# Designing a minibinder against a transglycosylase SLT domain protein

The target is a transglycosylase SLT domain-containing protein from Acidihalobacter.

Target sequence: MEHVPAQVLAGIARVEGGKPGTVRVDANGTRDFGIMQVNSVWLPRLYRRFGITRSALRDNVCANVLAASYVLSRDYRRYGDWWQAVEAYHAGYALGAGVQYATRVMRFAINHGFDASGQILLADAGD

Starting binder: MDFFNFRRFFRFLEALRSRVESDVVSPLERAFQRQSNRPSKDVSSKELYRAIELASLLPYFLLS

Modelled complex:
């Protein structure tokens, strides 16, 4: 498995329920931006790596999805497992706190084409 | 409005061209240009899943 699974990304989008322009403030004062709800802590790296600005992260779907893929890839590199990467996407280093989130995301991914072989079919996002 | 630092963005795309097939990079560039020209709150499911599909074509280690 060398690619970010498309159906996992679709699952995150569905579970987060964001839209272009969506901003949610977290309890620690950071903010989550856009359709994938990417956290503001990533903005310096996103700018350096991809040239993605705050407004692009908030409003541009392609930039937001690329940013989410970057975050998930960093987590996968750390844990070597897409389930744990999804837990960390939500909960950072506190993986146990992300289990229910990851279950919701991965249930969607499995039901829409993500399987043990790594084959990804993006046939139907919501139904 | 400047959604991107375009010098850094095009540097990223150029690095991709040396490491992935050109038929992956060109659609990605076009998708980003389309969204940059007309950002909209009413993004269709097709646009979302196309962005996801394109992002998923990149090896994870090129992102991280």
């Amino acid at each position: 498995m060398e690619h970010v699974p498309a159906q996992v990304l679709a699952g995150i989008a569905r579970v987060e329920g964001g839209k272009p322009g969506t901003v949610r403030v977290d309890a620690n004062g950071t903010r989550d931006f856009g359709i994938m709800q990417v956290n503001s802590v990533w903005l310096p790296r996103l700018y350096r790596r991809f040239g993605i600005t705050r407004s692009a992260l908030r409003d541009n779907v392609c930039a937001n999805v690329l940013a989410a893929s970057y975050v998930l890839s960093r987590d996968y590199r750390r844990y070597g497992d897409w389930w744990q990467a999804v837990e960390a996407y939500h909960a950072g280093y506190a993986l146990g706190a992300g289990v229910q989130y990851a279950t919701r995301v991965m249930r969607f991914a499995i039901n829409h084409g993500f399987d043990a072989s790594g084959q990804i079919l993006l046939a139907d996002a919501g139904d | 409005m400047d959604f991107f630092n375009f010098r850094r963005f095009f540097r990223f795309l150029e690095a991709l061209r040396s490491r992935v097939e050109s038929d992956v990079v060109s659609p990605l560039e076009r998708a980003f240009q389309r969204q940059s020209n007309r950002p909209s709150k009413d993004v269709s499911s097709k646009e979302l899943y196309r962005a996801i599909e394109l992002a998923s074509l990149l090896p994870y280690f090129l992102l991280s």

All structures and binding outcomes here are predictions from modeled interfaces, not measurements.

## Round 1: Pro59Leu and Leu63Met

What happens when the binder's C-terminal loop takes Pro59Leu and Leu63Met?

Result: Predicted affinity is lower, so the starting binder remains the reference. Pro59 rested against target His3, and Leu63 against target Phe50 and Ser69, but the variant cannot be placed reliably. Exchanging a rigid proline and a branched leucine for more flexible residues may unsettle the loop.

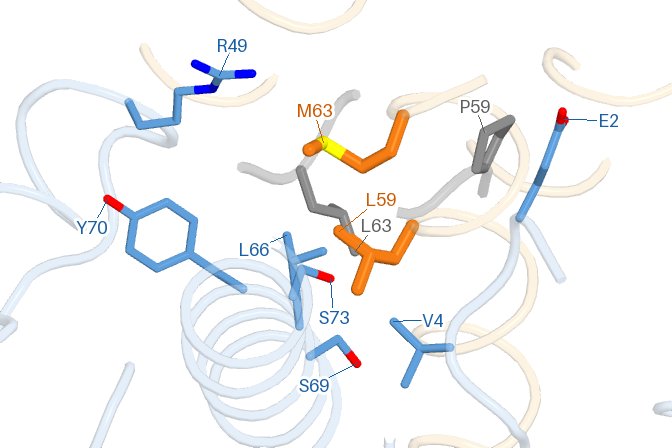
Pro59Leu and Leu63Met, overlaid on the earlier pose near target Glu2, Arg49 and Ser69, with old side chains gray, new ones orange and target residues blue. In every panel, a dashed line is a polar contact in that particular model; a bond that most other predictions lack is treated as absent in the text.

## Round 2: Glu53Ala

Does Glu53Ala, in the binder's third helix, make a difference?

Result: The variant comes out behind in the prediction. Glu53 had no consistent partner on the target, yet with alanine the binding pose becomes uncertain. The contacts do not explain why.

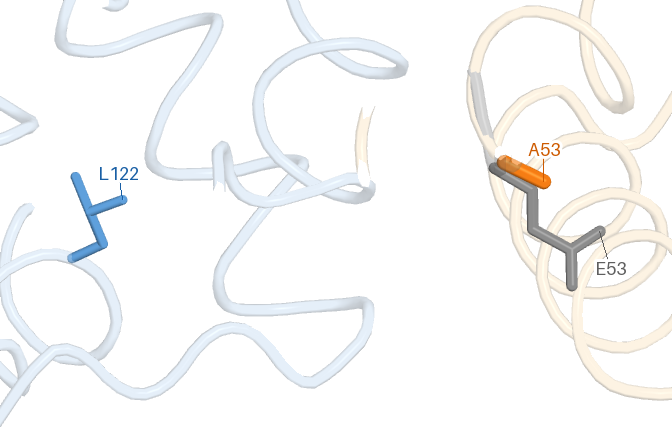
Glu53Ala near target Leu122.

## Round 3: Arg8Ala and Ala51Ile

How does the binder fare with Arg8Ala in its first helix and Ala51Ile in its third?

Result: It outperforms the reference in silico, and both mutations are kept. Arg8 lay against target Tyr47 and Gly51, a stretch that Ala8 only grazes. Ile51 retains alanine's contacts with target Cys62 and Val65 and also reaches Val61. The gain could come from filling this hydrophobic patch, from removing a positive charge near target Arg48 and Arg49, or both.

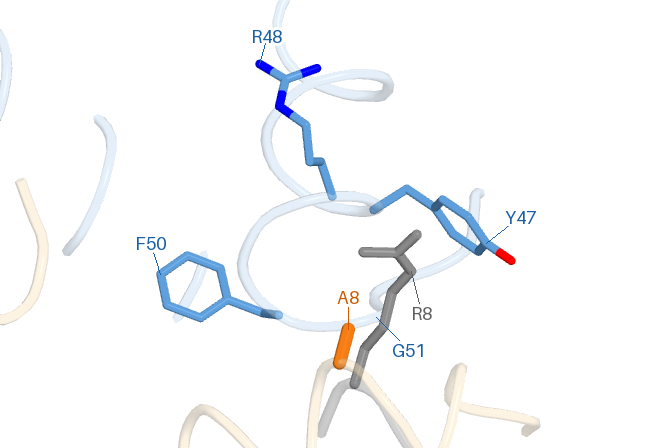
Arg8Ala beside target Tyr47, Arg48, Phe50 and Gly51.

## Round 4: Phe32Tyr and Gln35Asn

What do Phe32Tyr and Gln35Asn do in the binder's second helix?

Result: The pair scores below the reference. Phe32 sat against target Cys62, Ala63 and Leu66, and tyrosine loses Leu66. Position 35 moves from target Cys62 to Asn60, and both new residues hydrogen-bond to Asn60 through their backbones. Farther away, the binder loses hydrogen bonds to target Glu2, His3 and Arg49, which may outweigh the local gains.

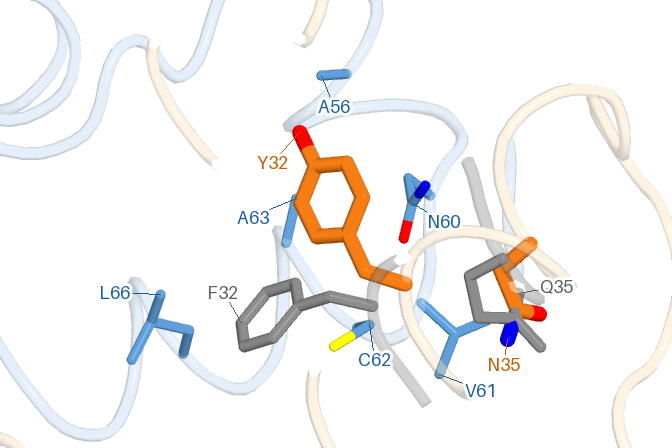
Phe32Tyr and Gln35Asn near target Asn60, Cys62, Ala63 and Leu66.

## Round 5: Gln35Ser and Phe61Arg

What if Gln35Ser is paired with Phe61Arg in the binder's C-terminal loop?

Result: Predicted affinity is higher, making this the new reference. Gln35 leaned on target Cys62, whereas Ser35 only brushes Asn60 and Cys62. Arg61 gives up phenylalanine's contact with target Met1 and sits near the like-charged target Arg77. Although binder Phe3 gains contact with target Asp59, the contacts offer no clear reason for the improvement.

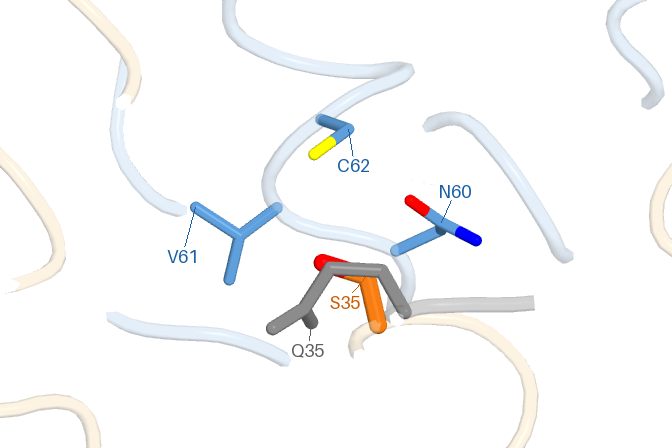
Gln35Ser beside target Asn60, Val61 and Cys62.

## Round 6: Phe32Tyr and Ile51Leu

How does Phe32Tyr combine with Ile51Leu in the binder's third helix?

Result: The variant underperforms in silico. Tyr32 again trades target Leu66 for Asn60, while Leu51 keeps target Val61 and Cys62 but loses Val65. Binder Phe3 also loses its backbone pairing with target Thr53. Isoleucine's branching may suit the patch better than leucine's, but the tyrosine could account for the decline.

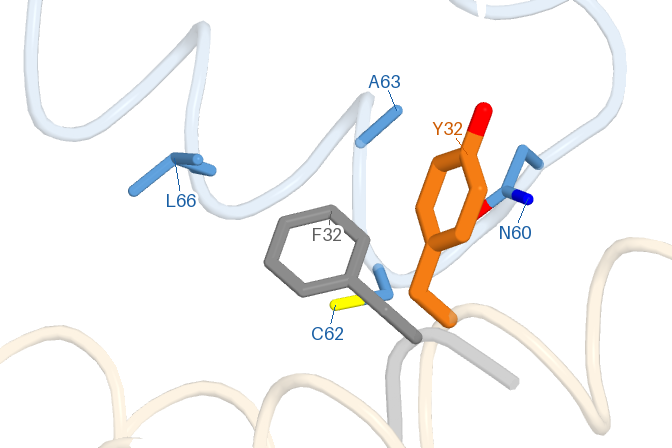
Phe32Tyr near target Asn60, Cys62, Ala63 and Leu66.

## Round 7: Ala55Val

What comes of Ala55Val in the binder's third helix?

Result: It comes out ahead in the prediction and becomes the reference. Ala55 only skimmed target Val65 and Ser69, while valine settles against Val65 and Leu66. Its extra methyl groups probably fill a gap and bury more hydrophobic surface. As the only mutation, it can take the credit.

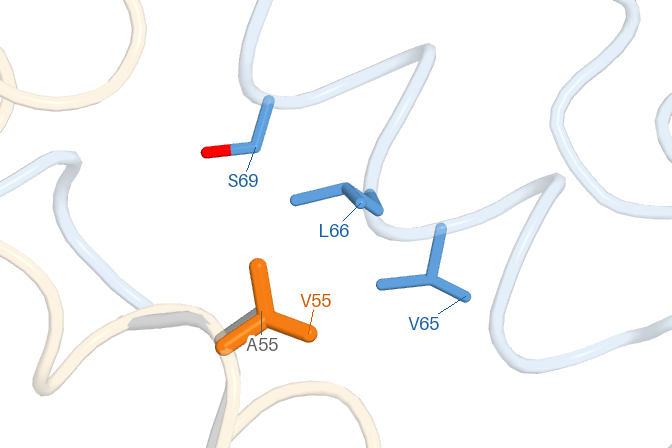
Ala55Val beside target Val65, Leu66 and Ser69.

## Round 8: Phe32Tyr and Ser64Asp

What happens when Phe32Tyr is joined by Ser64Asp at the binder's C-terminus?

Result: Predicted affinity is much lower. Ser64 lay against target Ser73 and Arg74. Aspartate forms salt bridges with target Arg74 and Arg77, and its backbone bonds to Arg49. However, Tyr32 again exchanges target Leu66 for Asn60, and binder Phe3 loses its hydrogen bonds to target Thr53. Complementary charges are not enough to carry this pair.

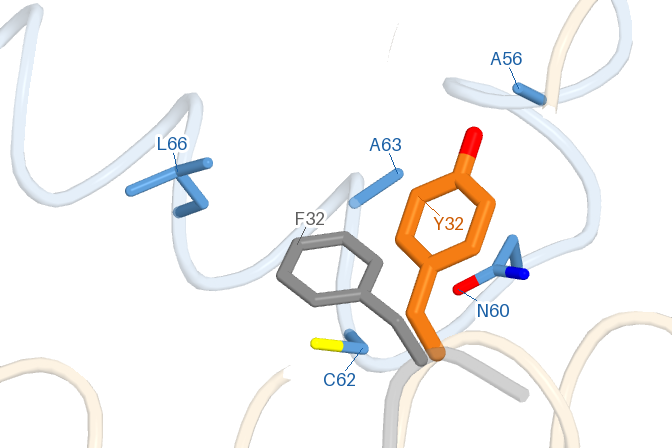
Phe32Tyr among target Ala56, Asn60, Cys62, Ala63 and Leu66.

## Round 9: Phe32Tyr

What does Phe32Tyr do on its own?

Result: It scores far below the reference. The ring keeps target Cys62 and Ala63 but shifts from Leu66 toward Asn60, and binder Phe3 again lets go of target Thr53 and Ser55. The added hydroxyl probably fits poorly in this hydrophobic site. This mutation alone could explain the declines in rounds 4, 6 and 8, so those rounds say little about its partners.

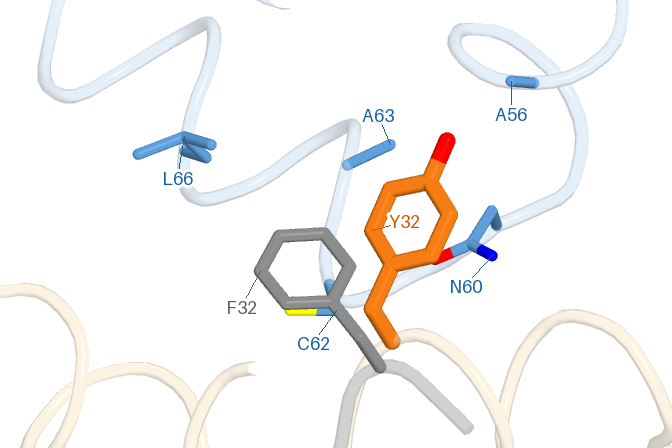
Phe32Tyr alone, near target Asn60, Cys62, Ala63 and Leu66.

## Round 10: Phe12Tyr and Ser64Glu

How does the binder respond to Phe12Tyr in its first helix and Ser64Glu at its end?

Result: It falls far behind in the prediction. Phe12 touched target Phe50 and Leu66, whereas tyrosine touches Arg49 and Phe50. Glu64 replaces serine's contacts with a salt bridge to target Arg77 and a backbone hydrogen bond to Arg49. Binder Phe3 loses part of its hold too. Another hydroxyl near target Leu66 may be the problem, though neither mutation is isolated.

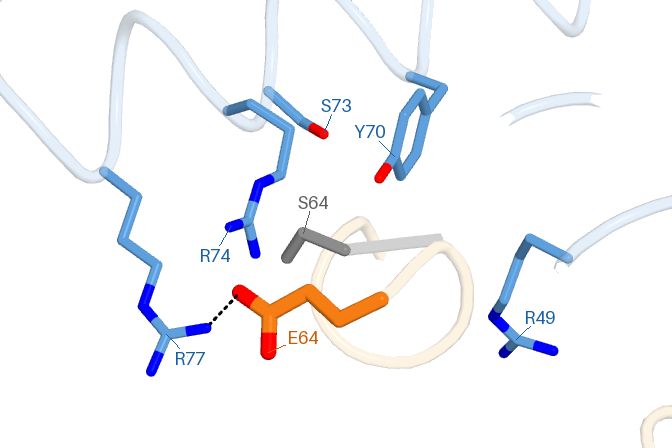
Ser64Glu near target Arg49, Ser73, Arg74 and Arg77.

## Round 11: Phe3Asp and Leu57Gln

What follows from Phe3Asp in the binder's N-terminal loop and Leu57Gln in its third helix?

Result: Predicted affinity is about the same, and the reference stays. Asp3 keeps a backbone hydrogen bond to target Thr53 and contact with Ala56, but loses the backbone-to-backbone pairing and the contacts with Ser55 and Asp59. Gln57 bonds to target His3 through its backbone, as leucine did. Neither original side chain seems essential, so lost Phe3 contacts may not be what caused the earlier declines.

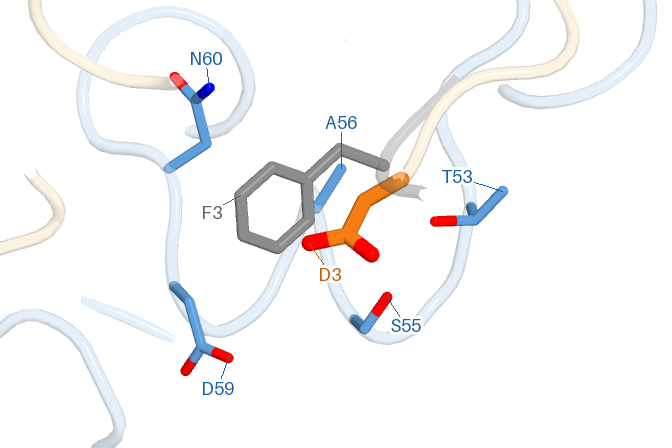
Phe3Asp beside target Thr53, Ser55, Ala56 and Asp59.

## Round 12: Ala8Phe and Pro59Leu

What is the effect of Ala8Phe in the binder's first helix together with Pro59Leu?

Result: The pair underperforms by a wide margin in silico. Phe8 presses against target Phe50 and Gly51, which alanine only grazed. Position 59 leaves target Met1 for Leu66 and Ser69, and the binder shifts on the target. Both variants containing Leu59 have lost the original pose, hinting that proline shapes this loop, though the bulky Phe8 could contribute.

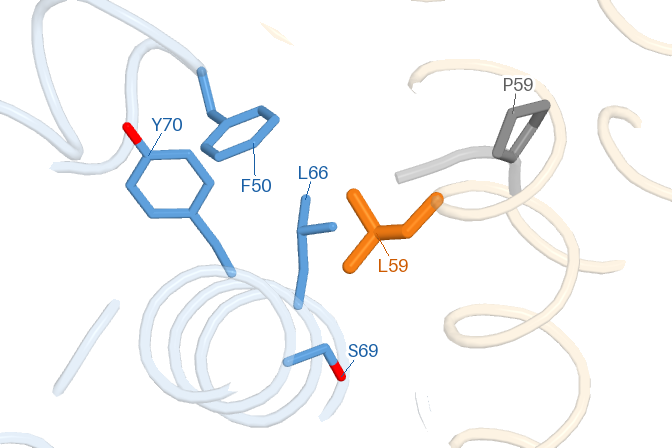
Pro59Leu near target Phe50, Leu66, Ser69 and Tyr70, with the old binder overlaid on the new pose.

## Round 13: Ala8Ile and Ser56Glu

How about Ala8Ile, with Ser56Glu in the binder's third helix?

Result: This variant scores below the reference. Ile8 makes fuller contact than alanine with target Tyr47, Phe50 and Gly51. Glu56 keeps serine's contact with target Ala6 and adds hydrogen bonds to His3 and the Ala6 backbone. Meanwhile, binder Asn5, Phe12 and Leu63 lose contact with target Gly51, Leu66 and Phe50, respectively. Bulk at position 8 may displace these neighbors.

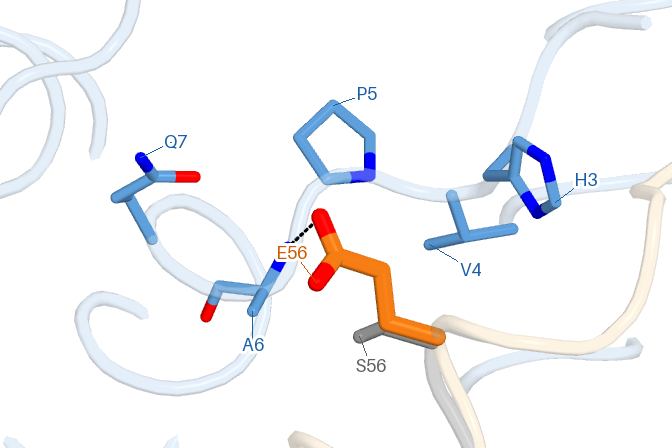
Ser56Glu beside target His3, Val4, Pro5 and Ala6.

## Round 14: Phe4Glu and Asn5Asp

What do Phe4Glu and Asn5Asp do to the binder's N-terminal loop?

Result: Predicted affinity is far lower. Phe4 nestled against target Ile52 and Ala63, but glutamate finds no lasting partner. Asn5 hydrogen-bonded to target Tyr47 and the Gly51 backbone, while Asp5 moves over to Thr53, and binder Phe3 loses its bonds there. Replacing a hydrophobic anchor with a charge plausibly dislodges the loop.

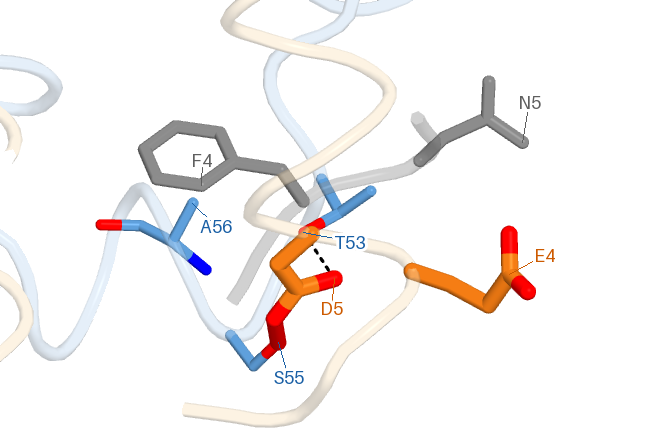
Phe4Glu and Asn5Asp near target Thr53, Ser55 and Ala56, with the old binder overlaid on the new pose.

## Round 15: Phe12Tyr and Leu57Gln

What happens when the binder carries Phe12Tyr alongside Leu57Gln?

Result: It comes out well behind in the prediction. Tyr12 keeps target Phe50 but again loses Leu66, while Gln57 preserves the backbone bond to target His3. Binder Phe3 also loses several contacts. Since Leu57Gln was tolerated in round 11 and both Tyr12 variants fare badly, the tyrosine is the likelier cause.

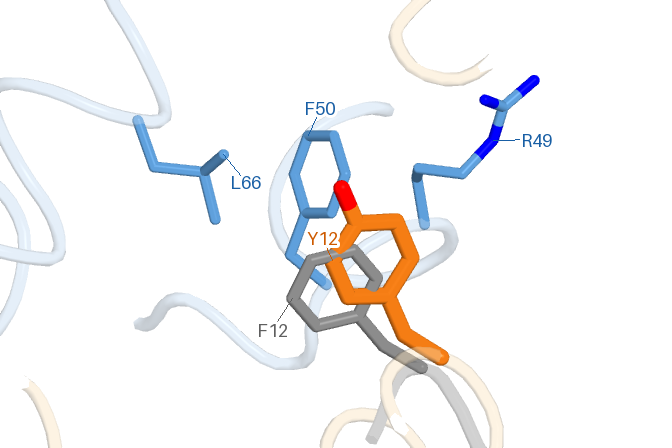
Phe12Tyr beside target Arg49, Phe50 and Leu66.

## Round 16: Asn5Asp and Tyr60Met

How does Asn5Asp fare with Tyr60Met in the binder's C-terminal loop?

Result: The pair scores above the reference and replaces it. Asp5 keeps asparagine's bonds to target Tyr47 and Gly51, which points to Phe4Glu as the trouble in round 14. Met60 retains tyrosine's contacts with target Glu2, Ser73 and Tyr76, loses Arg77, and gains His3, Val4 and Trp82. Flexible methionine may fit this pocket better than a rigid ring, although the credit cannot be divided between the mutations.

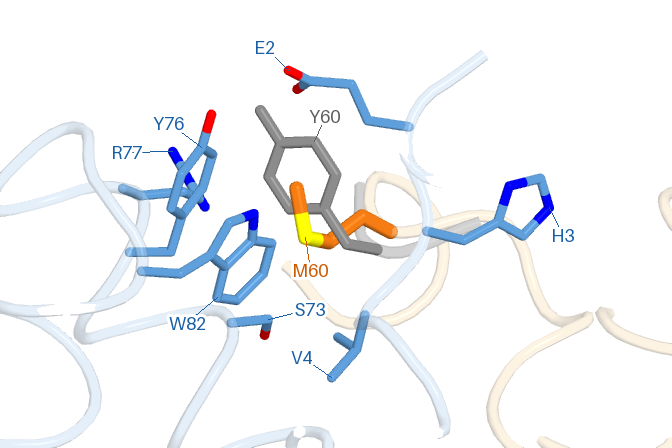
Tyr60Met among target Glu2, His3, Val4, Ser73, Tyr76, Arg77 and Trp82.

## Round 17: Asp42Thr

Does Asp42Thr matter in the loop between the binder's second and third helices?

Result: It is level with the reference in silico and is not kept. Asp42 had no regular target contact, and threonine only brushes target Pro20. Binder Ser35 loses a hydrogen bond to the backbone of target Cys62, apparently at little cost.

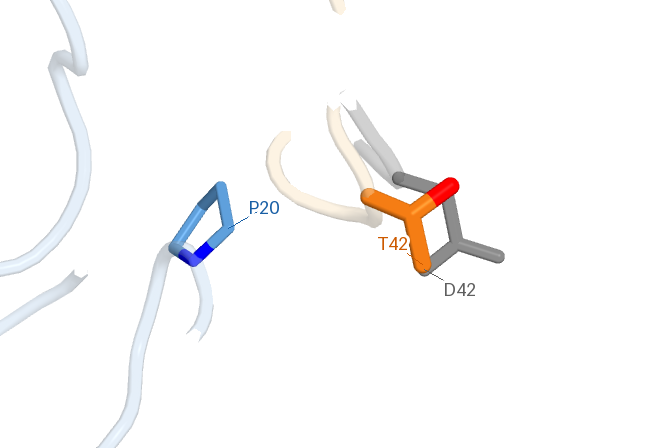
Asp42Thr near target Pro20.

## Round 18: Ser36Ala and Asp42Thr

What if Asp42Thr is combined with Ser36Ala in the binder's second helix?

Result: Predicted affinity is lower, and the reference stands. Ser36 hydrogen-bonded to target Asn60, which alanine's methyl group cannot do. Thr42 again only skims target Pro20. Because Asp42Thr alone was neutral, losing the serine hydroxyl is the likely cost.

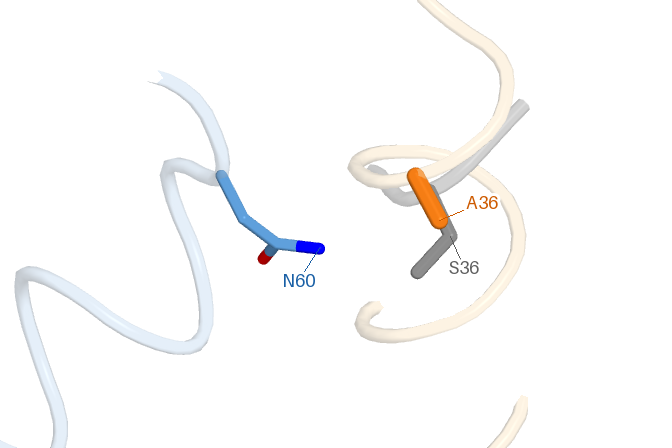
Ser36Ala beside target Asn60.

## The final design

The best design comes from round 16 and carries Asn5Asp, Arg8Ala, Gln35Ser, Ala51Ile, Ala55Val, Tyr60Met and Phe61Arg. Its predicted affinity is far higher than the starting binder's, and its interface is modeled with confidence.

Final binder: MDFFDFRAFFRFLEALRSRVESDVVSPLERAFQRSSNRPSKDVSSKELYRIIELVSLLPMRLLS

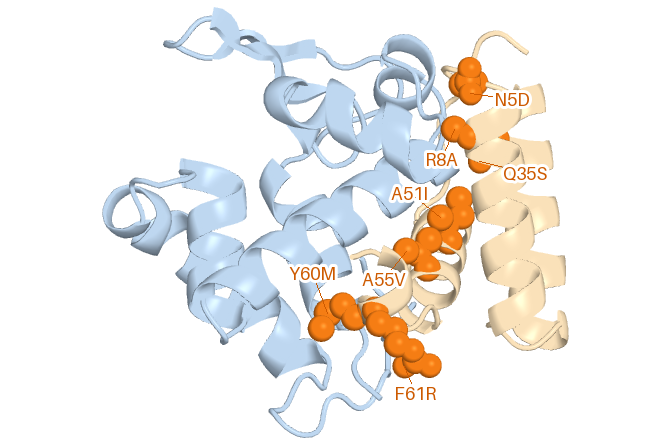
The final complex, with the target pale blue, the binder pale orange and side chains that differ from the start as orange spheres.

## What this target wants from a binder

The predictions favor hydrophobic coverage of target Val61, Cys62, Ala63, Val65 and Leu66. Binder Phe12 and Phe32 supply nonpolar rings, and Ile51, Ile52 and Val55 supply branched side chains. The clearest evidence is for phenylalanine at 32 and valine at 55.

At the edges, they favor binder Phe4 against target Ile52 and Ala63, aspartate or asparagine at binder position 5 bonding to target Tyr47, and the hydroxyl of binder Ser36 facing target Asn60. In the binder's tail, Met60 fits between target Val4, Tyr76 and Trp82, and Leu63 covers target Phe50. Small residues at binder positions 8 and 35 appear suitable, while positions 3, 42 and 57 tolerate the changes tried.

The predictions disfavor tyrosine at binder position 32 and alanine at 53. On evidence from paired mutations, they also disfavor tyrosine at 12, glutamate at 4, bulk at 8 and leucine in place of Pro59. Salt bridges from binder position 64 did not offset a tyrosine at 12 or 32.